User: The target is NADPH-dependent 7-cyano-7-deazaguanine reductase from Bacteria, and the binder is a nanobody; residues are numbered sequentially along each chain.
Target sequence: MTEKFRQLGSGETKYEYQVNPELLETFTNPYPDRPYKVTFTTQEVTSLCPITGQPDFYRITIRYIPARHCLESKSLKLYLFSFRQSGMFAETMANRILDDLVQVCGPRWMQVESVMNPRGGIGLTVVVEHGVDDLV
Starting nanobody: QVQLQESGGGLVQAGGSLRLSCAASGSSSPIELGTWYRQAPGKQREWVATMFTGLPDMYASSVEGRFTLSRDNAKNTVYLQMNSLKPEDTAVYYCNLFIDDEFYWGQGTQVTVSS

Modelled complex:
């Protein structure tokens, strides 16, 4: 009940601080008869370094070709927020995101690209894929 | 070409306050993510706080309750209000801003807290 004095000021948004794929929602693909790509990009994803306990900040790009279901974007943001206090390597997080999204929406193809903000000059990019991208 | 100007550092006695500023020039795009790091002599750079656009801000446990993030979108500037300063807060403070799909670093500003 104290979230109202934080930067969002919203008492109606419930944030979860443990990875929770049950937050994910989908809607029926309105155009199932033609393939198309959907792209979601956010820079507001955070997890904790398992070694130092300090947060890492990621640009996450999700690209997919929907089959029967499309990801609902508000629930996707809440799902991604749920990583904020979890200790994970970048490789683990990207693969977990892919697996959870595939499970919930069953896409024909999906790619998760995770670009970690470099703090010491070494960049880390993880790209994970499911399915086949036959849309050119 | 985006350039960052940090300011507001200096010498202050323990218990005092400072406000750091990080102003972005060379772009009209909004700041989407703003982070402060600090590096004390002989230590590794450590995360201090991060301001988000649509999510709760984050603070390191060592500064939570004492430091507060804010922004002025008209000036494309992020602020770090530092209250109840302690000698262990002495460090060079760096801002890191995400603007227009790119991260930019400031040059650093010295904060020195005397006992």
């Amino acid at each position: 009940m104290t979230e109202k004095f934080r930067q969002l000021g919203s008492g109606e948004t419930k944030y979860e601080y443990q990875v929770n794929p049950e937050l994910l929602e989908t809607f029926t693909n309105p155009y199932p008869d033609r393939p198309y790509k959907v792209t979601f990009t956010t820079q507001e994803v955070t997890s904790l370094c398992p070694i130092t306990g300090q947060p890492d900040f990621y640009r996450i790009t999700i690209r997919y070709i929907p089959a029967r279901h499309c990801l609902e974007s508000k629930s996707l943001k809440l799902y991604l927020f749920s990583f904020r206090q979890s200790g994970m390597f970048a490789e683990t997080m990207a693969n977990r995101i892919l697996d959870d999204l595939v499970q919930v929406c069953g896409p024909r193809w999906m790619q998760v690209e995770s670009v970690m903000n470099p703090r010491g000059g070494i960049g880390l990019t993880v790209v994970v894929e499911h399915g086949v991208d036959d849309l050119v | 070409q985006v350039q960052l100007q940090e300011s507001g550092g200096g010498l202050v006695q323990a218990g005092g306050s400072l406000r750091l500023s990080c102003a972005a020039s060379g772009s009209s795009s909004p700041i989407e993510l703003g982070t402060w790091y600090r590096q004390a002599p002989g230590k590794q750079r450590e995360w201090v706080a991060t301001m988000f656009t649509g999510l709760p801000d984050m603070y390191a446990s060592s500064v939570e309750g004492r430091f507060t993030l804010s922004r002025d979108n008209a000036k494309n500037t992020v602020y770090l209000q530092m209250n109840s300063l302690k000698p262990e807060d002495t460090a060079v403070y760096y801002c890191n801003l995400f603007i227009d799909d790119e991260f930019y670093w400031g040059q650093g500003t010295q904060v020195t807290v005397s006992s």
All structures and binding effects discussed here come from models; none has been measured in an experiment. With the starting nanobody as the template, what does F52Y in CDR2 do?

Model: The candidate is predicted to bind far more weakly, so the template stays as it is. In the template, binder Phe52 packs against target Glu44, Phe57 and Arg84. With Tyr52, the model finds no reliable placement, so there are no new contacts to compare. Tyr keeps the aromatic ring and adds a hydroxyl, which this version of the interface may not accommodate.

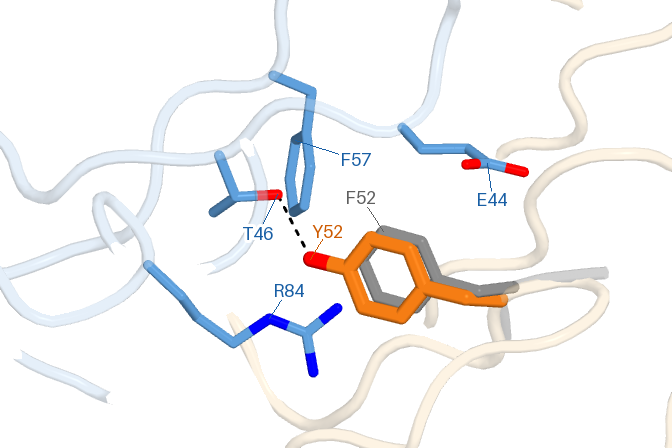
Close-up of F52Y, with the old side chain gray, the new one orange, and target Glu44, Thr46, Phe57 and Arg84 blue. Only one of the repeated predictions is pictured each time, with dashes for its possible hydrogen bonds; some don't hold up in repeat predictions, and the text doesn't count them.

User: And T50V, also in CDR2, on the same template?

Model: Computed binding goes down sharply, and the edit is dropped. Binder Thr50 packs on target Phe57, a strand residue. Val is close to Thr in size but has no hydroxyl, so the lost polarity may matter. The contacts can't confirm that: Val50 could in principle pack on Phe57 too, and the candidate's modelled pose is too uncertain to read.

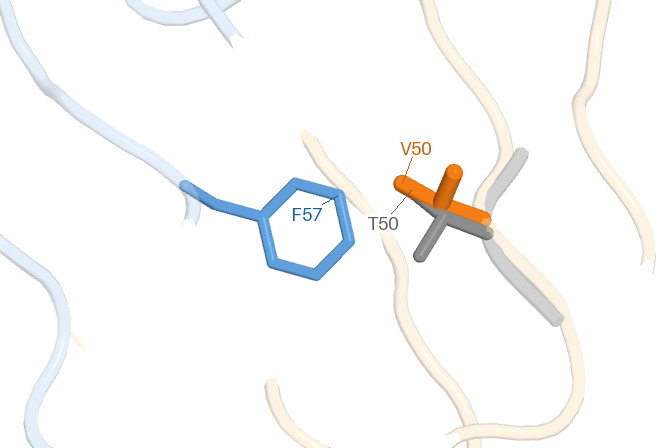
Close-up of T50V beside target Phe57.

User: What about L55D, further along CDR2?

Model: That candidate is inferior by the score, and the template is kept. Leu55 sits against target Tyr15, Glu44 and Phe81. Asp55 brings a negative charge to a largely apolar spot that also holds the acidic Glu44, so burial cost and repulsion are the likely problems. The model gives no dependable pose for it.

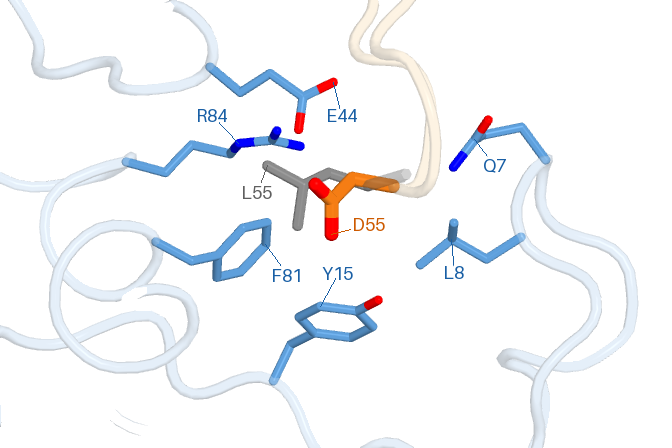
Close-up of L55D laid onto the template's pose, with target Gln7, Leu8, Tyr15, Glu44, Phe81 and Arg84.

User: Suppose the same loop takes two edits together, G54L and L55R?

Model: The pair scores below the template, which remains unchanged. Gly54 offers a backbone hydrogen bond to target Glu44, while Leu55 packs on Tyr15, Glu44 and Phe81. Neither contact can be traced in the candidate, whose placement is unresolved. A charged Arg55 among apolar side chains is a plausible cause, but the two edits came together, so the loss can't be assigned to either.

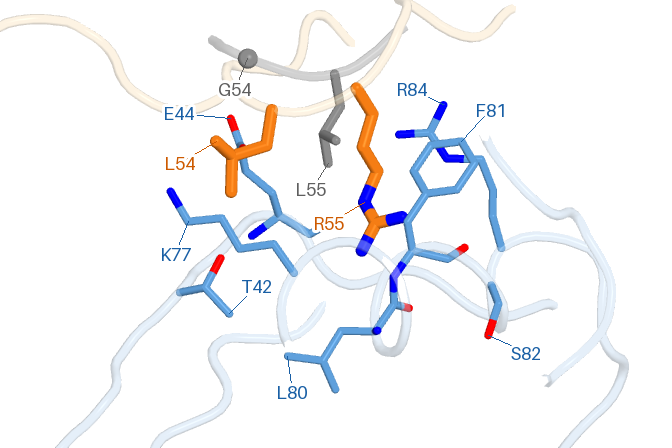
Close-up of L55R and G54L laid onto the template's pose, with target Thr42, Glu44, Lys77, Leu80, Phe81, Ser82 and Arg84.

User: Then G54H alone?

Model: Here there is a predicted gain, and G54H is carried forward into the template. Gly54 has no side chain, and only its backbone bonds to target Glu44. His54 keeps that bond, adds backbone hydrogen bonds to Gln7 and Lys77, and uses its side chain both to hydrogen-bond to Glu44 and to pack on it. A polar ring that can reach an acidic residue probably suits this spot.

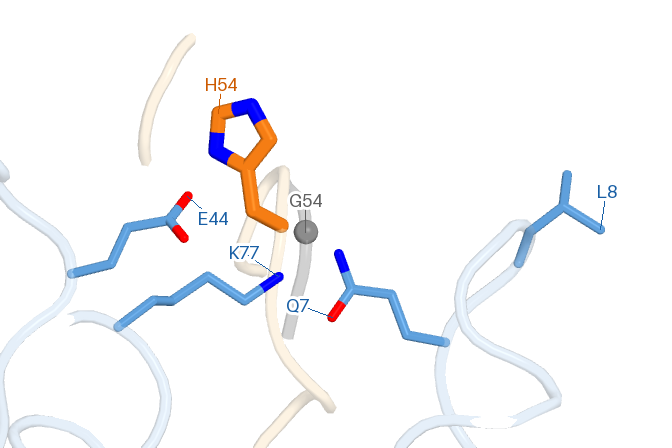
Close-up of G54H, with target Gln7, Leu8, Glu44 and Lys77.

User: With His54 in the template, what does T53S next to it do?

Model: By the score, the candidate is about level with the template, so the edit isn't adopted. Thr53 makes backbone hydrogen bonds to target Gln7 and Glu44; Ser53 keeps only the one to Glu44. Elsewhere, binder Asn96 loses its hydrogen bond to target Asn117. The near tie may reflect how alike Thr and Ser are, both small and both carrying a hydroxyl.

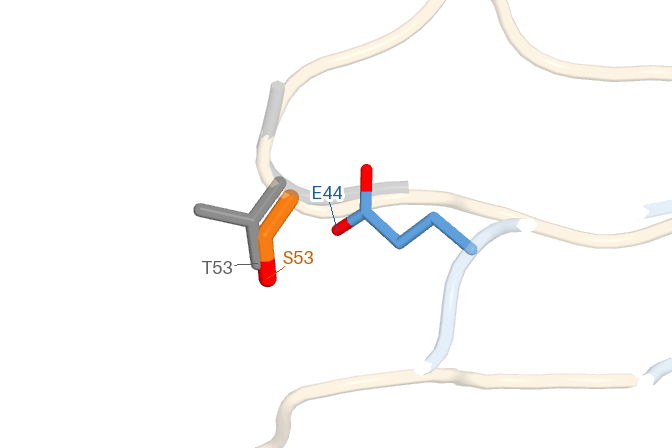
Close-up of T53S beside target Glu44.

User: Does combining T53S with F52I change the picture?

Model: Yes: the double edit scores far below the template and is rejected. Phe52 still packs on target Glu44, Phe57 and Arg84 in the template, but the candidate has no trustworthy pose. Since T53S alone is nearly neutral on this same template, F52I is the likelier source of the loss. Ile is apolar but lacks the aromatic ring.

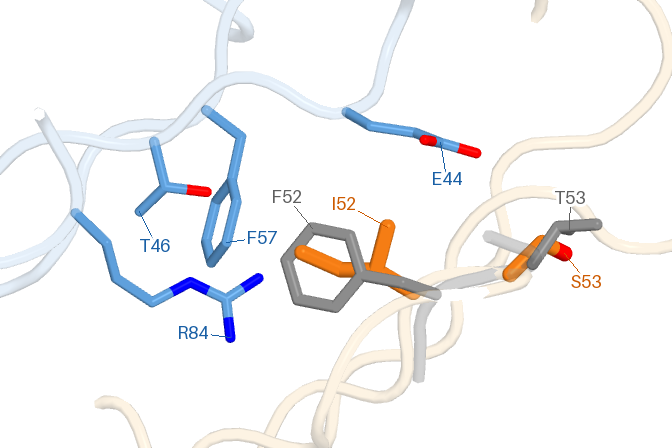
Close-up of F52I and T53S, with target Glu44, Thr46, Phe57 and Arg84.

User: Could position 54 take a greasy side chain instead, as in H54L?

Model: The candidate is predicted to bind more weakly, and His54 stays. Leu54 retains the backbone hydrogen bond to target Glu44 but loses those to Gln7 and Lys77, along with the side chain's hydrogen bond and packing on Glu44. An apolar side chain can't replace the polar contact His makes there, which probably accounts for some of the drop.

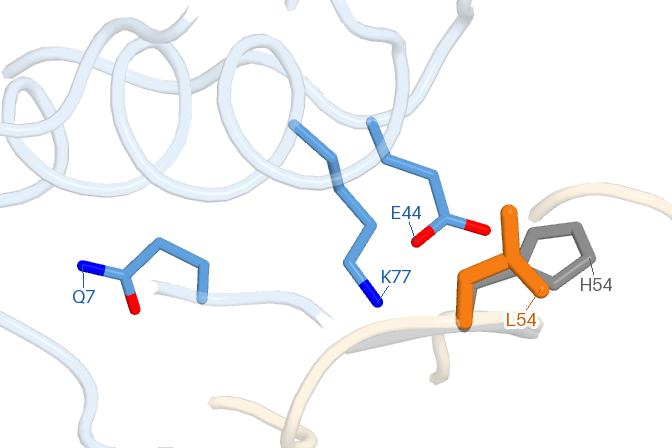
Close-up of H54L, with target Gln7, Glu44 and Lys77.

User: And H54D together with L55R?

Model: This pair brings a large predicted loss, and the template holds. His54 has its contacts with Glu44, and Leu55 packs on target Tyr15, Glu44, Lys77 and Phe81 while its backbone bonds to Gln7. Asp54 would put a negative charge near the acidic Glu44, and Arg55 a positive one in apolar surroundings. Either could hurt, but the pair doesn't separate them, and the pose is unclear.

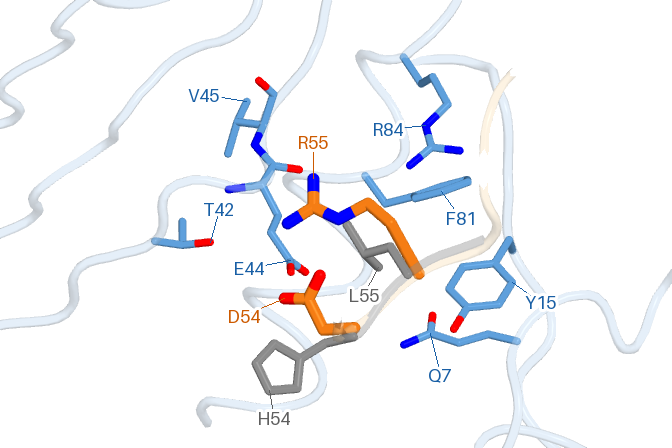
Close-up of L55R and H54D laid onto the template's pose, with target Gln7, Tyr15, Thr42, Glu44, Val45, Phe81 and Arg84.

User: What if E32G in CDR1 is joined to F52T in CDR2?

Model: Computed binding falls a long way, so neither edit is kept. Glu32 makes only marginal contact with target Glu44, whereas Phe52 packs on Glu44, Phe57 and Arg84. Thr52 is smaller and has no ring, so it would probably fill that space poorly. Still, E32G isn't tested alone, and the candidate's interface can't be read with confidence.

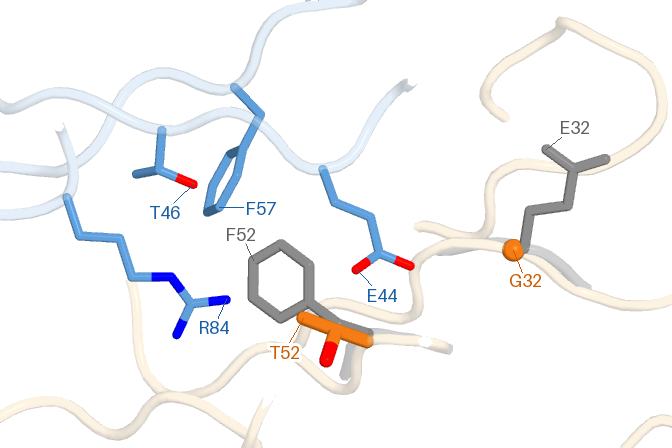
Close-up of F52T and E32G, with target Glu44, Thr46, Phe57 and Arg84.

User: Does L55K, a single charged edit, fare any differently?

Model: It is far inferior by the score, and Leu55 remains. Leu55 is packed against target Tyr15, Glu44, Lys77 and Phe81. Lys55 would set a positive charge among apolar side chains and close to the target's own Lys77, which likely outweighs any attraction to Glu44. No credible pose emerges for the candidate.

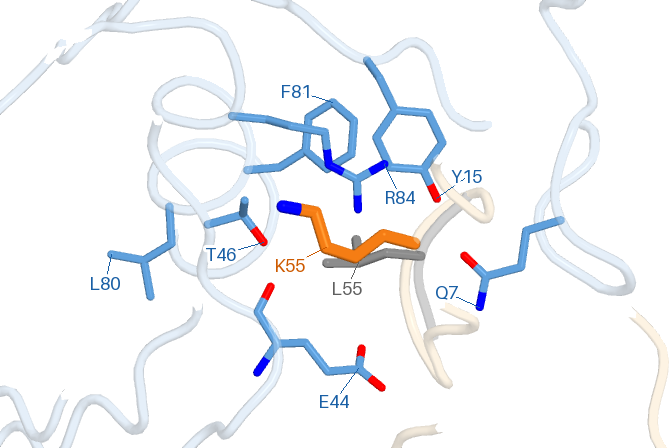
Close-up of L55K laid onto the template's pose, with target Gln7, Tyr15, Glu44, Thr46, Leu80, Phe81 and Arg84.

User: Position 54 faces Glu44, so how does H54K do?

Model: The candidate scores below the template, and His54 is retained. Lys54 makes only slight contact with target Tyr15 and Glu44, losing His54's hydrogen bonds and packing. Neighbouring Thr53 gains a side-chain hydrogen bond to Glu44, without rescuing the score. A positive charge opposite Glu44 is apparently not enough, perhaps because Lys77 is also nearby.

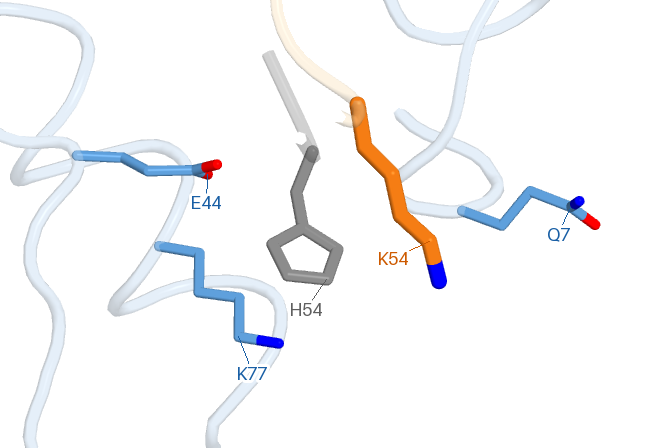
Close-up of H54K, with target Gln7, Glu44 and Lys77.

User: What about D57R, near the end of CDR2?

Model: There is a predicted loss, and the edit goes no further. Both Asp57 and Arg57 only graze target Arg84, so the contacts themselves hardly change. The charge does: an acidic residue near Arg84 becomes a basic one, and repulsion between like charges is a reasonable explanation.

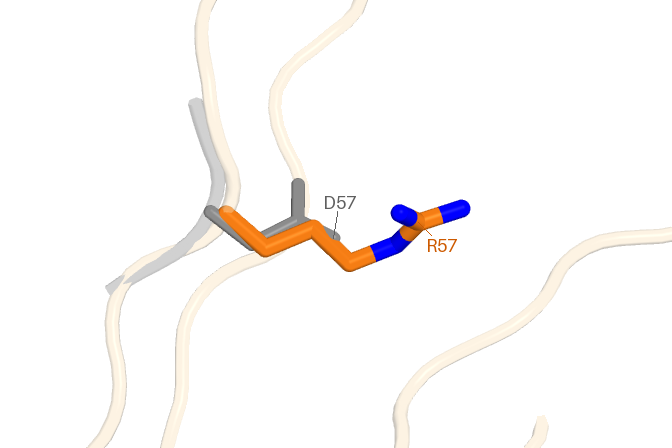
Close-up of D57R, with no target residue near enough to be drawn.

User: In CDR3, does D101S matter?

Model: The score barely separates the two, so the template keeps Asp101. Asp101 forms a salt bridge with target Arg59; Ser101, which is uncharged, merely brushes against it. Leu55 also stops packing on target Tyr15. With those contacts gone and the result still level, the salt bridge seems to contribute little to the prediction in this setting.

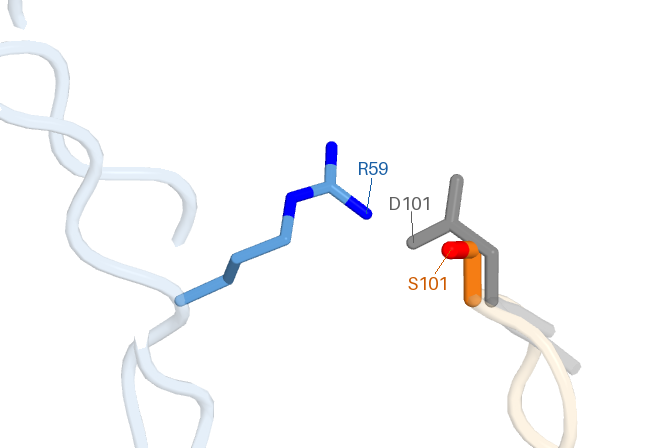
Close-up of D101S beside target Arg59.

User: Back at position 55, what does L55V do?

Model: It is superior by the score, and Val55 joins His54 in the template. Val55 still packs on target Glu44, Lys77 and Phe81, but loses Tyr15 and the backbone hydrogen bond to Gln7. Leu33 newly packs on Gln43 and Asp57 gains a backbone hydrogen bond to Arg84, while Asn96 loses its bond to Asn117. Val is smaller but still apolar, which may ease the fit; the mixed contacts don't settle it.

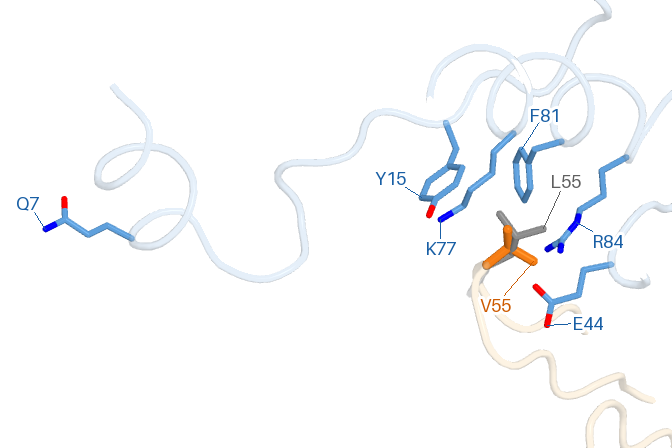
Close-up of L55V, with target Gln7, Tyr15, Glu44, Lys77, Phe81 and Arg84.

User: With Val55 in place, what happens when F52Y and F98I are made together?

Model: The double edit is predicted to bind more tightly, and both changes enter the template. Tyr52 packs on target Glu44 and Arg84 and hydrogen-bonds to Thr46, though Phe52's packing on Phe57 is gone. In CDR3, Phe98 packs on Gln43, while Ile98 only skims Gln43 and Asn117. Asp101 gains a hydrogen bond to Gln43, but Leu33, Asp57 and Met58 each lose a contact. The new Tyr52 bond may help, but the gain belongs to the pair. F52Y alone scored far below the starting template, which also had different residues at 54 and 55, so its effect appears to depend on context.

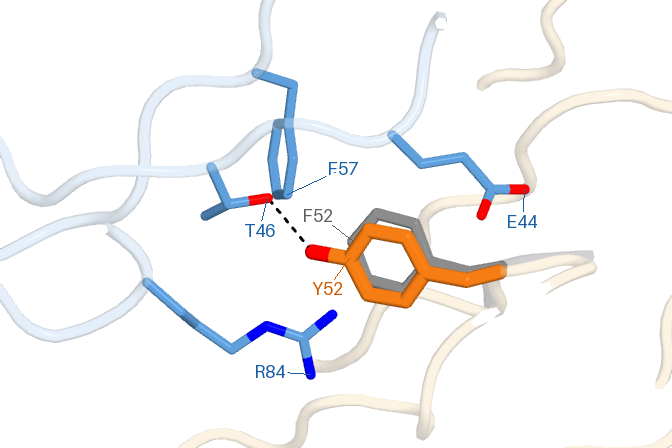
Close-up of F52Y, with target Glu44, Thr46, Phe57 and Arg84.

User: Which design is the overall best, and how does it compare with the start?

Model: It is the template just reached, carrying F52Y, G54H, L55V and F98I. It is predicted to bind far more tightly than the starting nanobody, with a confident modelled interface.
Final nanobody: QVQLQESGGGLVQAGGSLRLSCAASGSSSPIELGTWYRQAPGKQREWVATMYTHVPDMYASSVEGRFTLSRDNAKNTVYLQMNSLKPEDTAVYYCNLIIDDEFYWGQGTQVTVSS

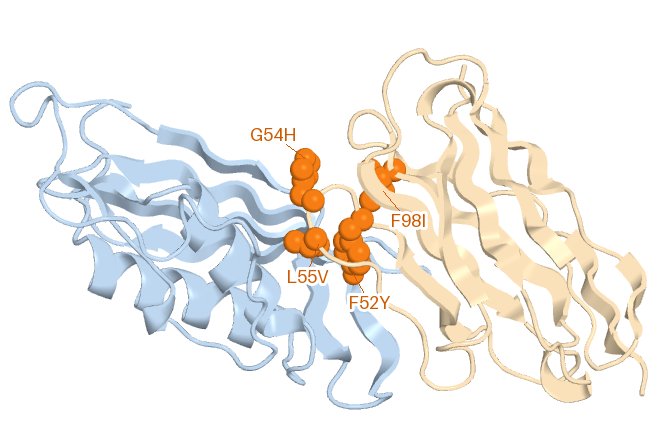
The whole final complex, target pale blue and binder pale orange, with the side chains that differ from the start as orange spheres.

User: So what does this target want from a binder?

Model: The predictions favor a CDR2-centred interface. Position 55 wants a compact apolar side chain against Tyr15, Lys77 and Phe81: Val beats Leu, Asp and Lys lose when tried alone, and Arg appears only in losing pairs. Position 54 wants His, which engages Glu44 better than Gly, Leu or Lys; Asp fails there too, but only alongside L55R.

Position 52 favors an aromatic residue. Ile and Thr both appear in heavily losing pairs, and Tyr succeeds only in the later template, together with F98I. That makes Tyr52 a choice to test in context, and leaves the value of Ile98 alone unknown. Thr50, against Phe57, is best left alone, since even Val costs a lot. Position 53 tolerates Thr or Ser, in line with its mainly backbone bond to Glu44.

Near Arg84, avoid adding positive charge at position 57. Asp101 bonds to Gln43 and Arg59 in the final model, though Ser was about equal in an earlier template. Trp47, Pro56, Met58 and Phe103 add mostly apolar packing around Pro55, Phe57, Phe81 and Pro118; none was varied, so keeping them is the cautious choice rather than a tested rule.